# Nanobody mutations at the VP5 interface

Target, VP5: MINGLYSIRDTKIGYQPPIALQSDGVACRAFREAMANKNQWPYTEDYEIWRVGQMDTETGMITACMPEYLMGGKDCAVE

Starting nanobody (VHH), numbered sequentially along the chain: QVQLVESGGGSVQAGGSLRLSCAASGTISIIRIVGWFRQAPGKEREGVAALAKVSGVRYYADSVKGRFTVSLDNAKNTVYLQMNSLKPEDTALYYCAAGKRVEPPKYIFKGYDYWGQGTQVTVSA

Here is the predicted structure of the unmutated complex.
Amino acid sequence: MINGLYSIRDTKIGYQPPIALQSDGVACRAFREAMANKNQWPYTEDYEIWRVGQMDTETGMITACMPEYLMGGKDCAVE
Amino acid sequence: QVQLVESGGGSVQAGGSLRLSCAASGTISIIRIVGWFRQAPGKEREGVAALAKVSGVRYYADSVKGRFTVSLDNAKNTVYLQMNSLKPEDTALYYCAAGKRVEPPKYIFKGYDYWGQGTQVTVSA
């Protein structure tokens, strides 16, 4: 099974360690949930979620990719 | 590999509305972002609206915010641009475009790979 590797990028600091998730859609959902947690992620305008690679869950092989932007914290509007 | 065909252009008086359609065919699974662009005579082509397919996030040029809405019907592989409260300065040839990557918002209207022929929109005072 191939999972994507996703990193939250702080535009002021850099990329966080990536995590493996099933798809870009799952990553966007998880990111929206994370941006709702201001205690852990207080600078939402500075955060973005990027796909940076993939992981084969059977072999553990990781393959890098050119980082691909998915969405930003400012796209997680409060209403 | 991807074909885009616009329709729905025409003439309308200021304050009126039009809806543009863009039918996509071919290898559409590789498309990550869809967008609308426009070019008025003597001006450079400019981005109007975009929709990132996976995140569902929509982007708009400041000049059209609150008046235009981009949407996607996945079942029909058709992108729409609903244009309300039209102004004479909206007169342009409107292009549908699609890209294989989403760029950060500063560059959201850059790097589109596939383009339609365009459909004319004319708004009279």
């Amino acid at each position: 099974m191939i999972n994507g590797l996703y990193s939250i990028r702080d535009t002021k600091i850099g990329y966080q360690p990536p995590i493996a998730l099933q798809s870009d859609g799952v990553a966007c959902r998880a990111f929206r949930e994370a941006m709702a947690n201001k205690n852990q992620w207080p600078y939402t305008e500075d955060y973005e979620i990027w796909r940076v690679g993939q992981m084969d869950t059977e072999t553990g092989m990781i393959t890098a990719c050119m980082p691909e932007y998915l969405m930003g914290g400012k796209d997680c509007a409060v209403e | 590999q991807v074909q885009l065909v616009e329709s729905g252009g025409g003439s309308v008086q200021a304050g009126g509305s039009l809806r543009l359609s863009c039918a996509a065919s071919g290898t559409i699974s590789i498309i990550r972002i869809v967008g609308w662009f426009r070019q008025a005579p003597g001006k450079e082509r400019e981005g109007v609206a975009a929709l990132a397919k996976v995140s569902g996030v929509r982007y708009y040029a400041d000049s059209v915010k609150g008046r235009f809405t981009v949407s996607l019907d996945n079942a029909k592989n058709t992108v729409y641009l609903q244009m309300n409260s039209l102004k004479p300065e909206d007169t342009a040839l409107y292009y549908c475009a699609a890209g294989k990557r989403v760029e950060p918002p500063k560059y959201i209207f850059k790097g589109y790979d596939y383009w339609g022929q365009g459909t004319q929109v004319t708004v009279s005072a």

Nothing here was measured at the bench: every structure and every outcome is a computed prediction.

## CDR2 and CDR3 at target residues 66 to 75

The first candidate, S55W, was strongly disfavored by the calculation relative to the starting design, which served as the template. S55 in CDR2 had rested against target M71 and made a backbone hydrogen bond to target R32. With tryptophan, the nanobody could not be placed reliably, perhaps because the large ring did not suit a site occupied by a small polar residue.

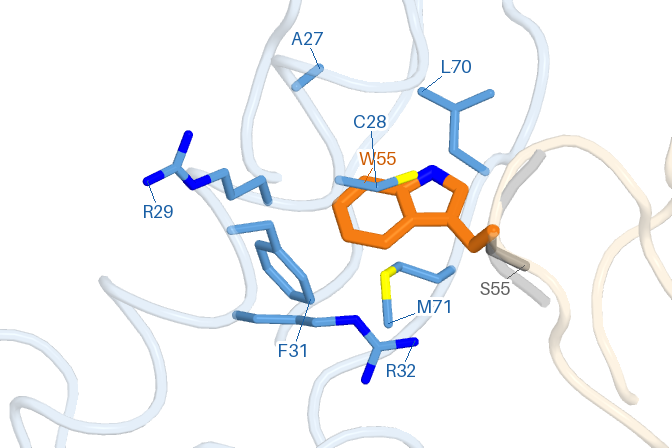
S55W laid onto the earlier design's pose near target C28, R32, L70 and M71, with the old side chain gray, the new one orange and target residues blue. Throughout, dashed lines are the polar contacts of just the one model drawn; only those that persist from model to model count as bonds in the text.

R101M was inferior by the score. The CDR3 arginine had lain along target M66 and E68 and hydrogen-bonded to the backbone of target P67. Methionine keeps a long, flexible chain but cannot donate that bond, a possible reason the binding mode became uncertain.

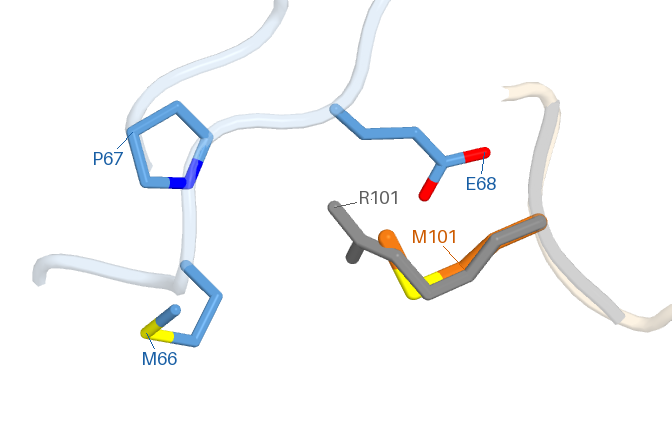
R101M beside target M66, P67 and E68.

The calculation disfavored K100S+R101N. Binder K100 had only grazed target E68, while R101 had made the more substantial contacts with target M66, P67 and E68. The pair shortened both side chains and removed two positive charges near a glutamate. No dependable pose emerged, and the two effects could not be separated.

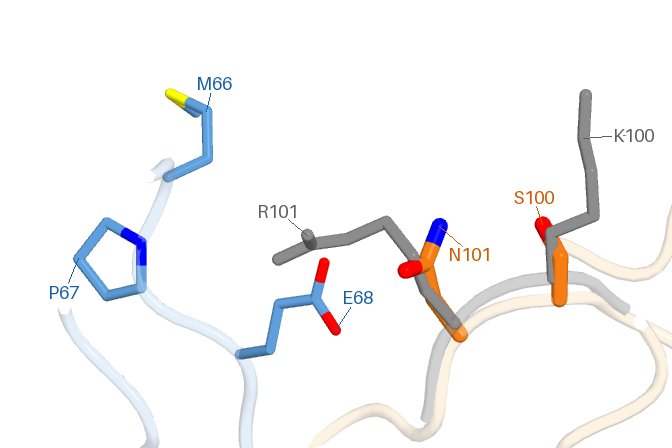
K100S+R101N near target M66, P67 and E68.

R101K+P105L proved far inferior by the score. Lysine preserved the charge at binder position 101 but lacked arginine's broad hydrogen-bonding head. Leucine replaced a CDR3 proline that had leaned on target Y69 and probably stiffened the loop. Either mutation, or both, could have caused the uncertain placement that followed.

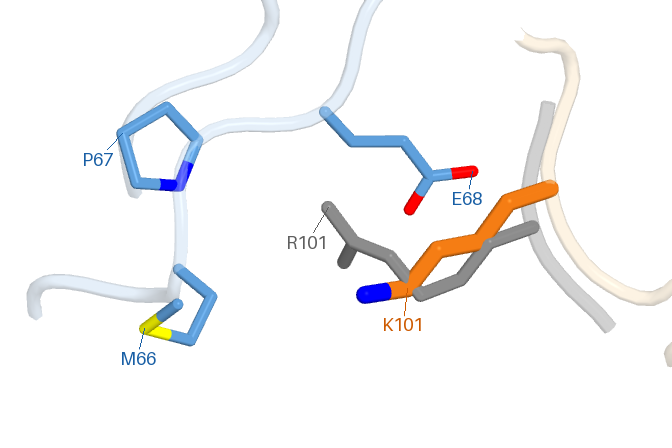
R101K next to target M66, P67 and E68.

P104W was heavily disfavored. In the template, this CDR3 proline sat against the aromatic rings of target W50 and Y69, a natural setting for its compact ring. Tryptophan added bulk and released the backbone constraint, and the complex no longer had a trustworthy arrangement.

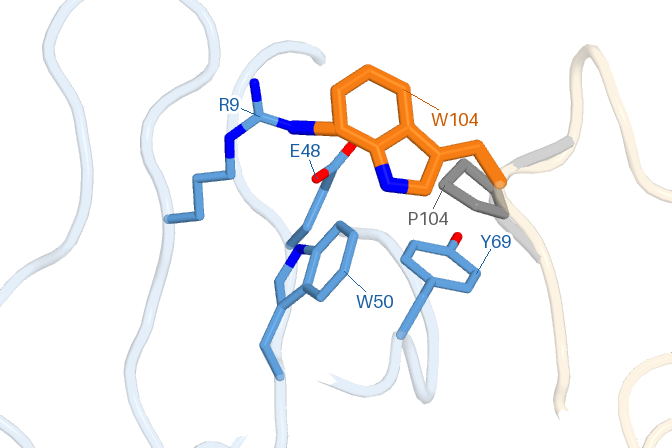
P104W among target R9, E48, W50 and Y69.

By the score, V57A was inferior to the template. The CDR2 valine had touched target M71 and D75. Alanine left the pose unresolved, suggesting that valine's two methyl groups supplied useful nonpolar contact, particularly with the methionine.

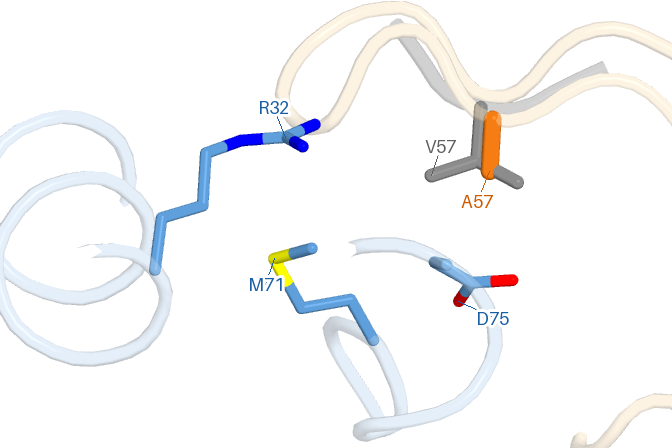
V57A with target R32, M71 and D75.

The next candidate, P105Y, was disfavored by the calculation. The binder's proline had contacted target Y69, and although two tyrosines can stack, no convincing pose appeared to support such a pairing. An aromatic ring seemed a poor substitute here.

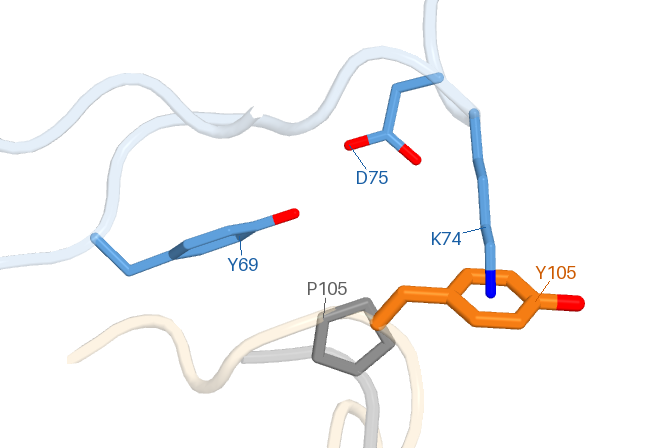
P105Y near target Y69, K74 and D75.

P104L came out inferior by the score. Leucine met target W50 and Y69 just as proline had, so the contacts did not explain the decline. Taken with the tryptophan result, it hinted that proline's shape or rigidity mattered beyond its nonpolar surface.

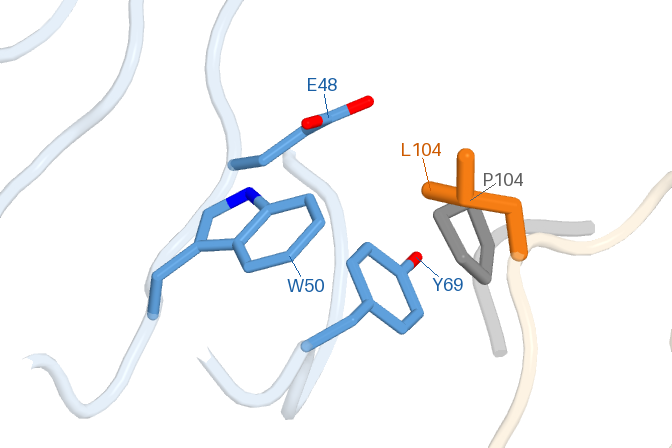
P104L beside target E48, W50 and Y69.

The calculation strongly disfavored V57G. Glycine removed the entire side chain that had met target M71 and D75, and the nanobody's position became indeterminate. The trend from valine through alanine to glycine was consistent with a need to fill this space, although added backbone flexibility may also have contributed. The starting design remained the template.

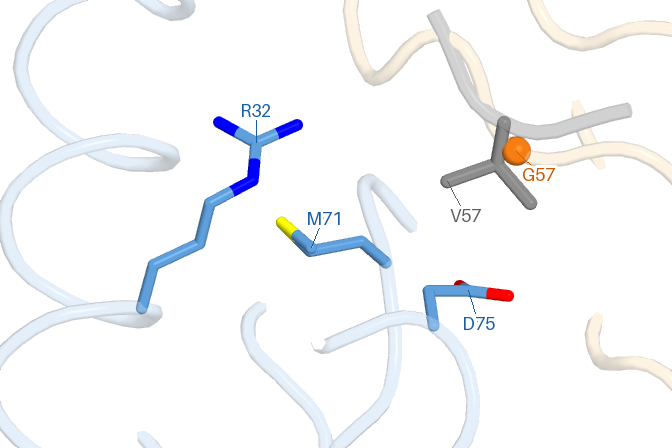
V57G with target R32, M71 and D75.

## The CDR loops and the target's charged surface

R32K+P105R was superior by the score and became the template. In CDR1, binder R32 had been close to the like charge of target R51, whereas K32 lightly brushed target E68. In CDR3, position 105 traded proline's contact with target Y69 for an arginine salt bridge to D75, on a target helix. Binder Y59 also gained a hydrogen bond and close contact with that aspartate. Reduced repulsion and the new charge pair were both plausible benefits, but neither mutation had been tried alone.

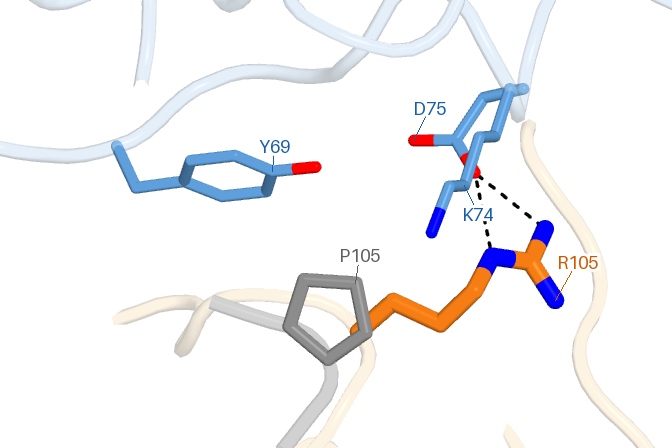
P105R with target Y69, K74 and D75.

Against this template, S55V was far inferior by the score. Serine's contact with target M71 and its backbone hydrogen bond to target R32 gave way to an ill-defined pose. Valine is only modestly larger, but it is branched and has no hydroxyl, so the site appeared sensitive to shape or polarity as well as size.

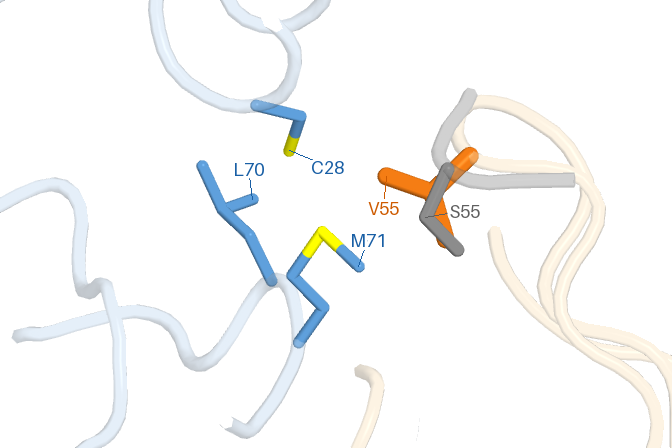
S55V near target C28, L70 and M71.

K106E left the score about the same and was not kept. Neither lysine nor glutamate at this CDR3 position held a consistent contact with the target, which fitted the small consequence of reversing the charge.

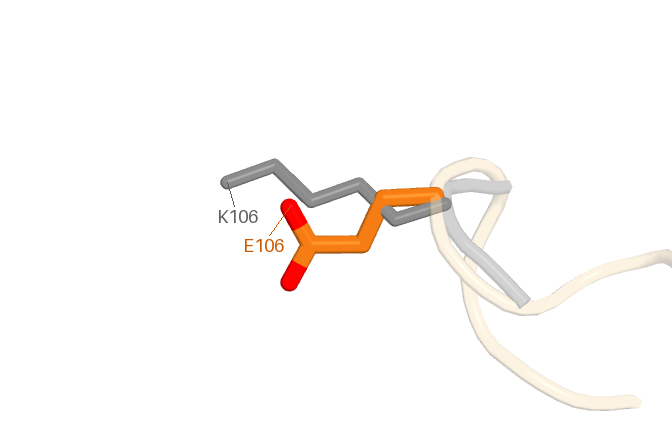
K106E, with no target residue close enough to be drawn.

S55Q was disfavored by the calculation. Glutamine retained the backbone hydrogen bond to target R32 and exchanged contact with target M71 for L70, also hydrogen-bonding to that leucine's backbone. Elsewhere, binder R101 lost its bond to target P67, and binder P104 lost contact with target W50. The longer side chain may have nudged the nanobody out of position. All three replacements tried for S55 were larger than serine, and all fared worse.

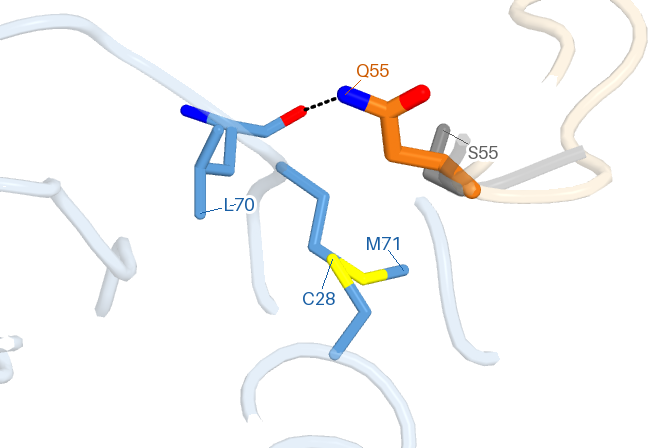
S55Q next to target C28, L70 and M71.

The calculation favored Y59K, and this candidate became the template. The CDR2 tyrosine had rested on target D75 and hydrogen-bonded to it, while the lysine had no persistent partner. Meanwhile, binder S55 gained contact with target C28 and binder R105 with target K74, and binder P104 came away from target W50. The direct contacts did not account for the gain. A slight reseating of the loops, or a positive charge near an acidic patch, might have done so.

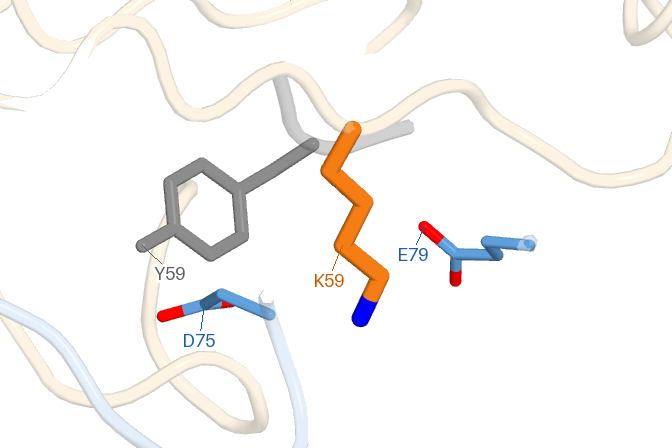
Y59K near target D75 and E79.

## CDR3 between target Y69 and D75

With E103Q, the score was essentially unchanged, and the mutation was not carried forward. Glutamate and glutamine at this binder position both only skimmed target Y69, so the charge seemed to matter little. A salt bridge that binder K32 made with target E68 in this template disappeared at no evident cost.

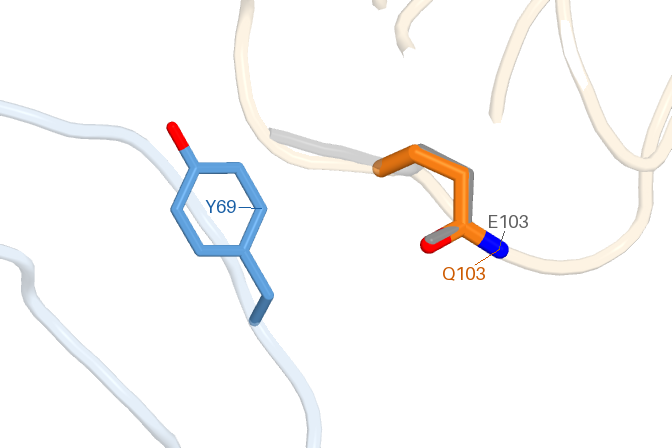
E103Q beside target Y69.

K59P+P104G was strongly disfavored. Binder position 59 had no stable target partner before or after, but glycine at 104 kept only a trace of proline's contact with target Y69. The contacts from binder S55 to target C28 and from binder R105 to target K74 were lost too. Proline could have distorted CDR2 and glycine could have loosened CDR3, so the decline could not be assigned to either alone.

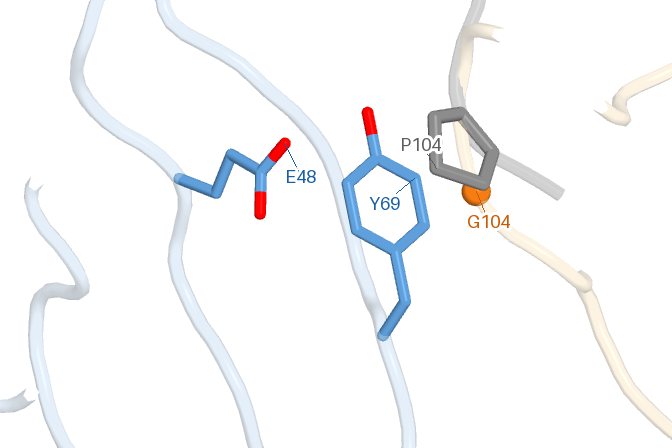
P104G near target E48 and Y69.

By the score, R105S was far inferior. The binder's arginine had lain against target K74 and formed a salt bridge with target D75, whereas serine offered only a hydrogen bond to D75. Binder K59 picked up a salt bridge to the same aspartate, but that did not compensate. This single mutation supported a major role for R105, probably through both its reach and its charge.

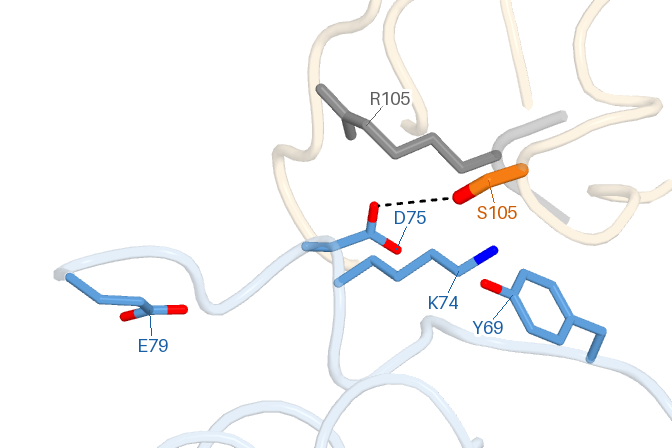
R105S with target Y69, K74, D75 and E79.

K106E, now on the template containing K59, was favored by the calculation and was kept. Binder K106 had lacked a regular partner, but E106 formed a salt bridge with target K74, while the bridge from binder K32 to target E68 was lost. The same mutation had been neutral before Y59K. That change had brought neighboring R105 against target K74, and may thereby have put position 106 within reach of it.

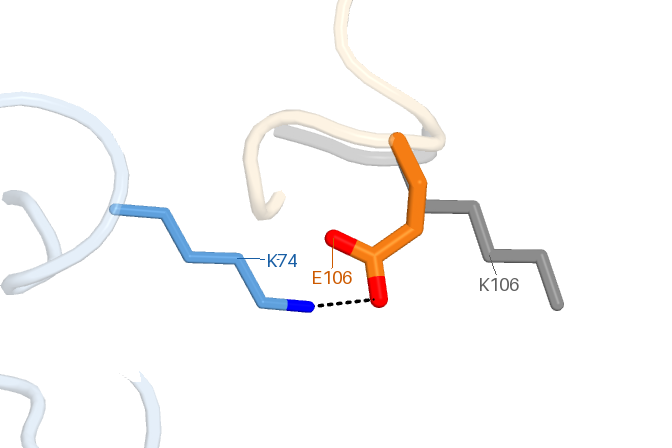
K106E beside target K74.

## The interface as a whole

The best design carried R32K+Y59K+P105R+K106E. It was far superior to the starting nanobody by the score, and its interface was predicted with confidence.

Final nanobody: QVQLVESGGGSVQAGGSLRLSCAASGTISIIKIVGWFRQAPGKEREGVAALAKVSGVRKYADSVKGRFTVSLDNAKNTVYLQMNSLKPEDTALYYCAAGKRVEPREYIFKGYDYWGQGTQVTVSA

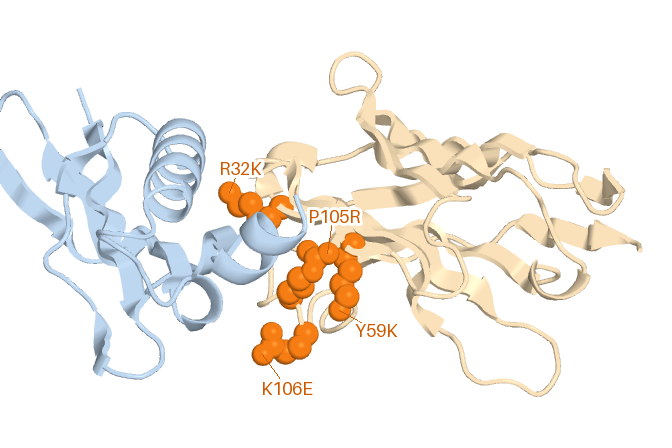
The whole final complex, with the target pale blue, the binder pale orange and the side chains that differ from the start shown as orange spheres.

The predictions favored compact side chains in CDR2. Binder V54 met target D24, although that position was never varied. S55 sat against target C28 and M71 with a backbone hydrogen bond to target R32, and was preferred to every larger residue tried. V57 covered target M71 and D75 and appeared to need more nonpolar bulk than alanine or glycine could provide.

In CDR3, binder V102 and P104 rested on Y69 in the target's strand, with proline preferred at 104 over leucine and tryptophan. At the adjoining target helix, the predictions favored complementary charges: a long, positive R105 for target D75 and a negative E106 for target K74. The glutamate helped only once lysine had replaced tyrosine at binder position 59, although K59 itself had no lasting target contact. K32 was also outside the final set of steady contacts, and its own contribution was never isolated.

For stronger predicted binding to VP5, the calculations argued against enlarging binder position 55, shrinking 57, replacing the proline at 104, or putting serine or tyrosine at 105. They also supported keeping R101: it was not among the final design's principal contacts, but every candidate that replaced it in the starting design was disfavored.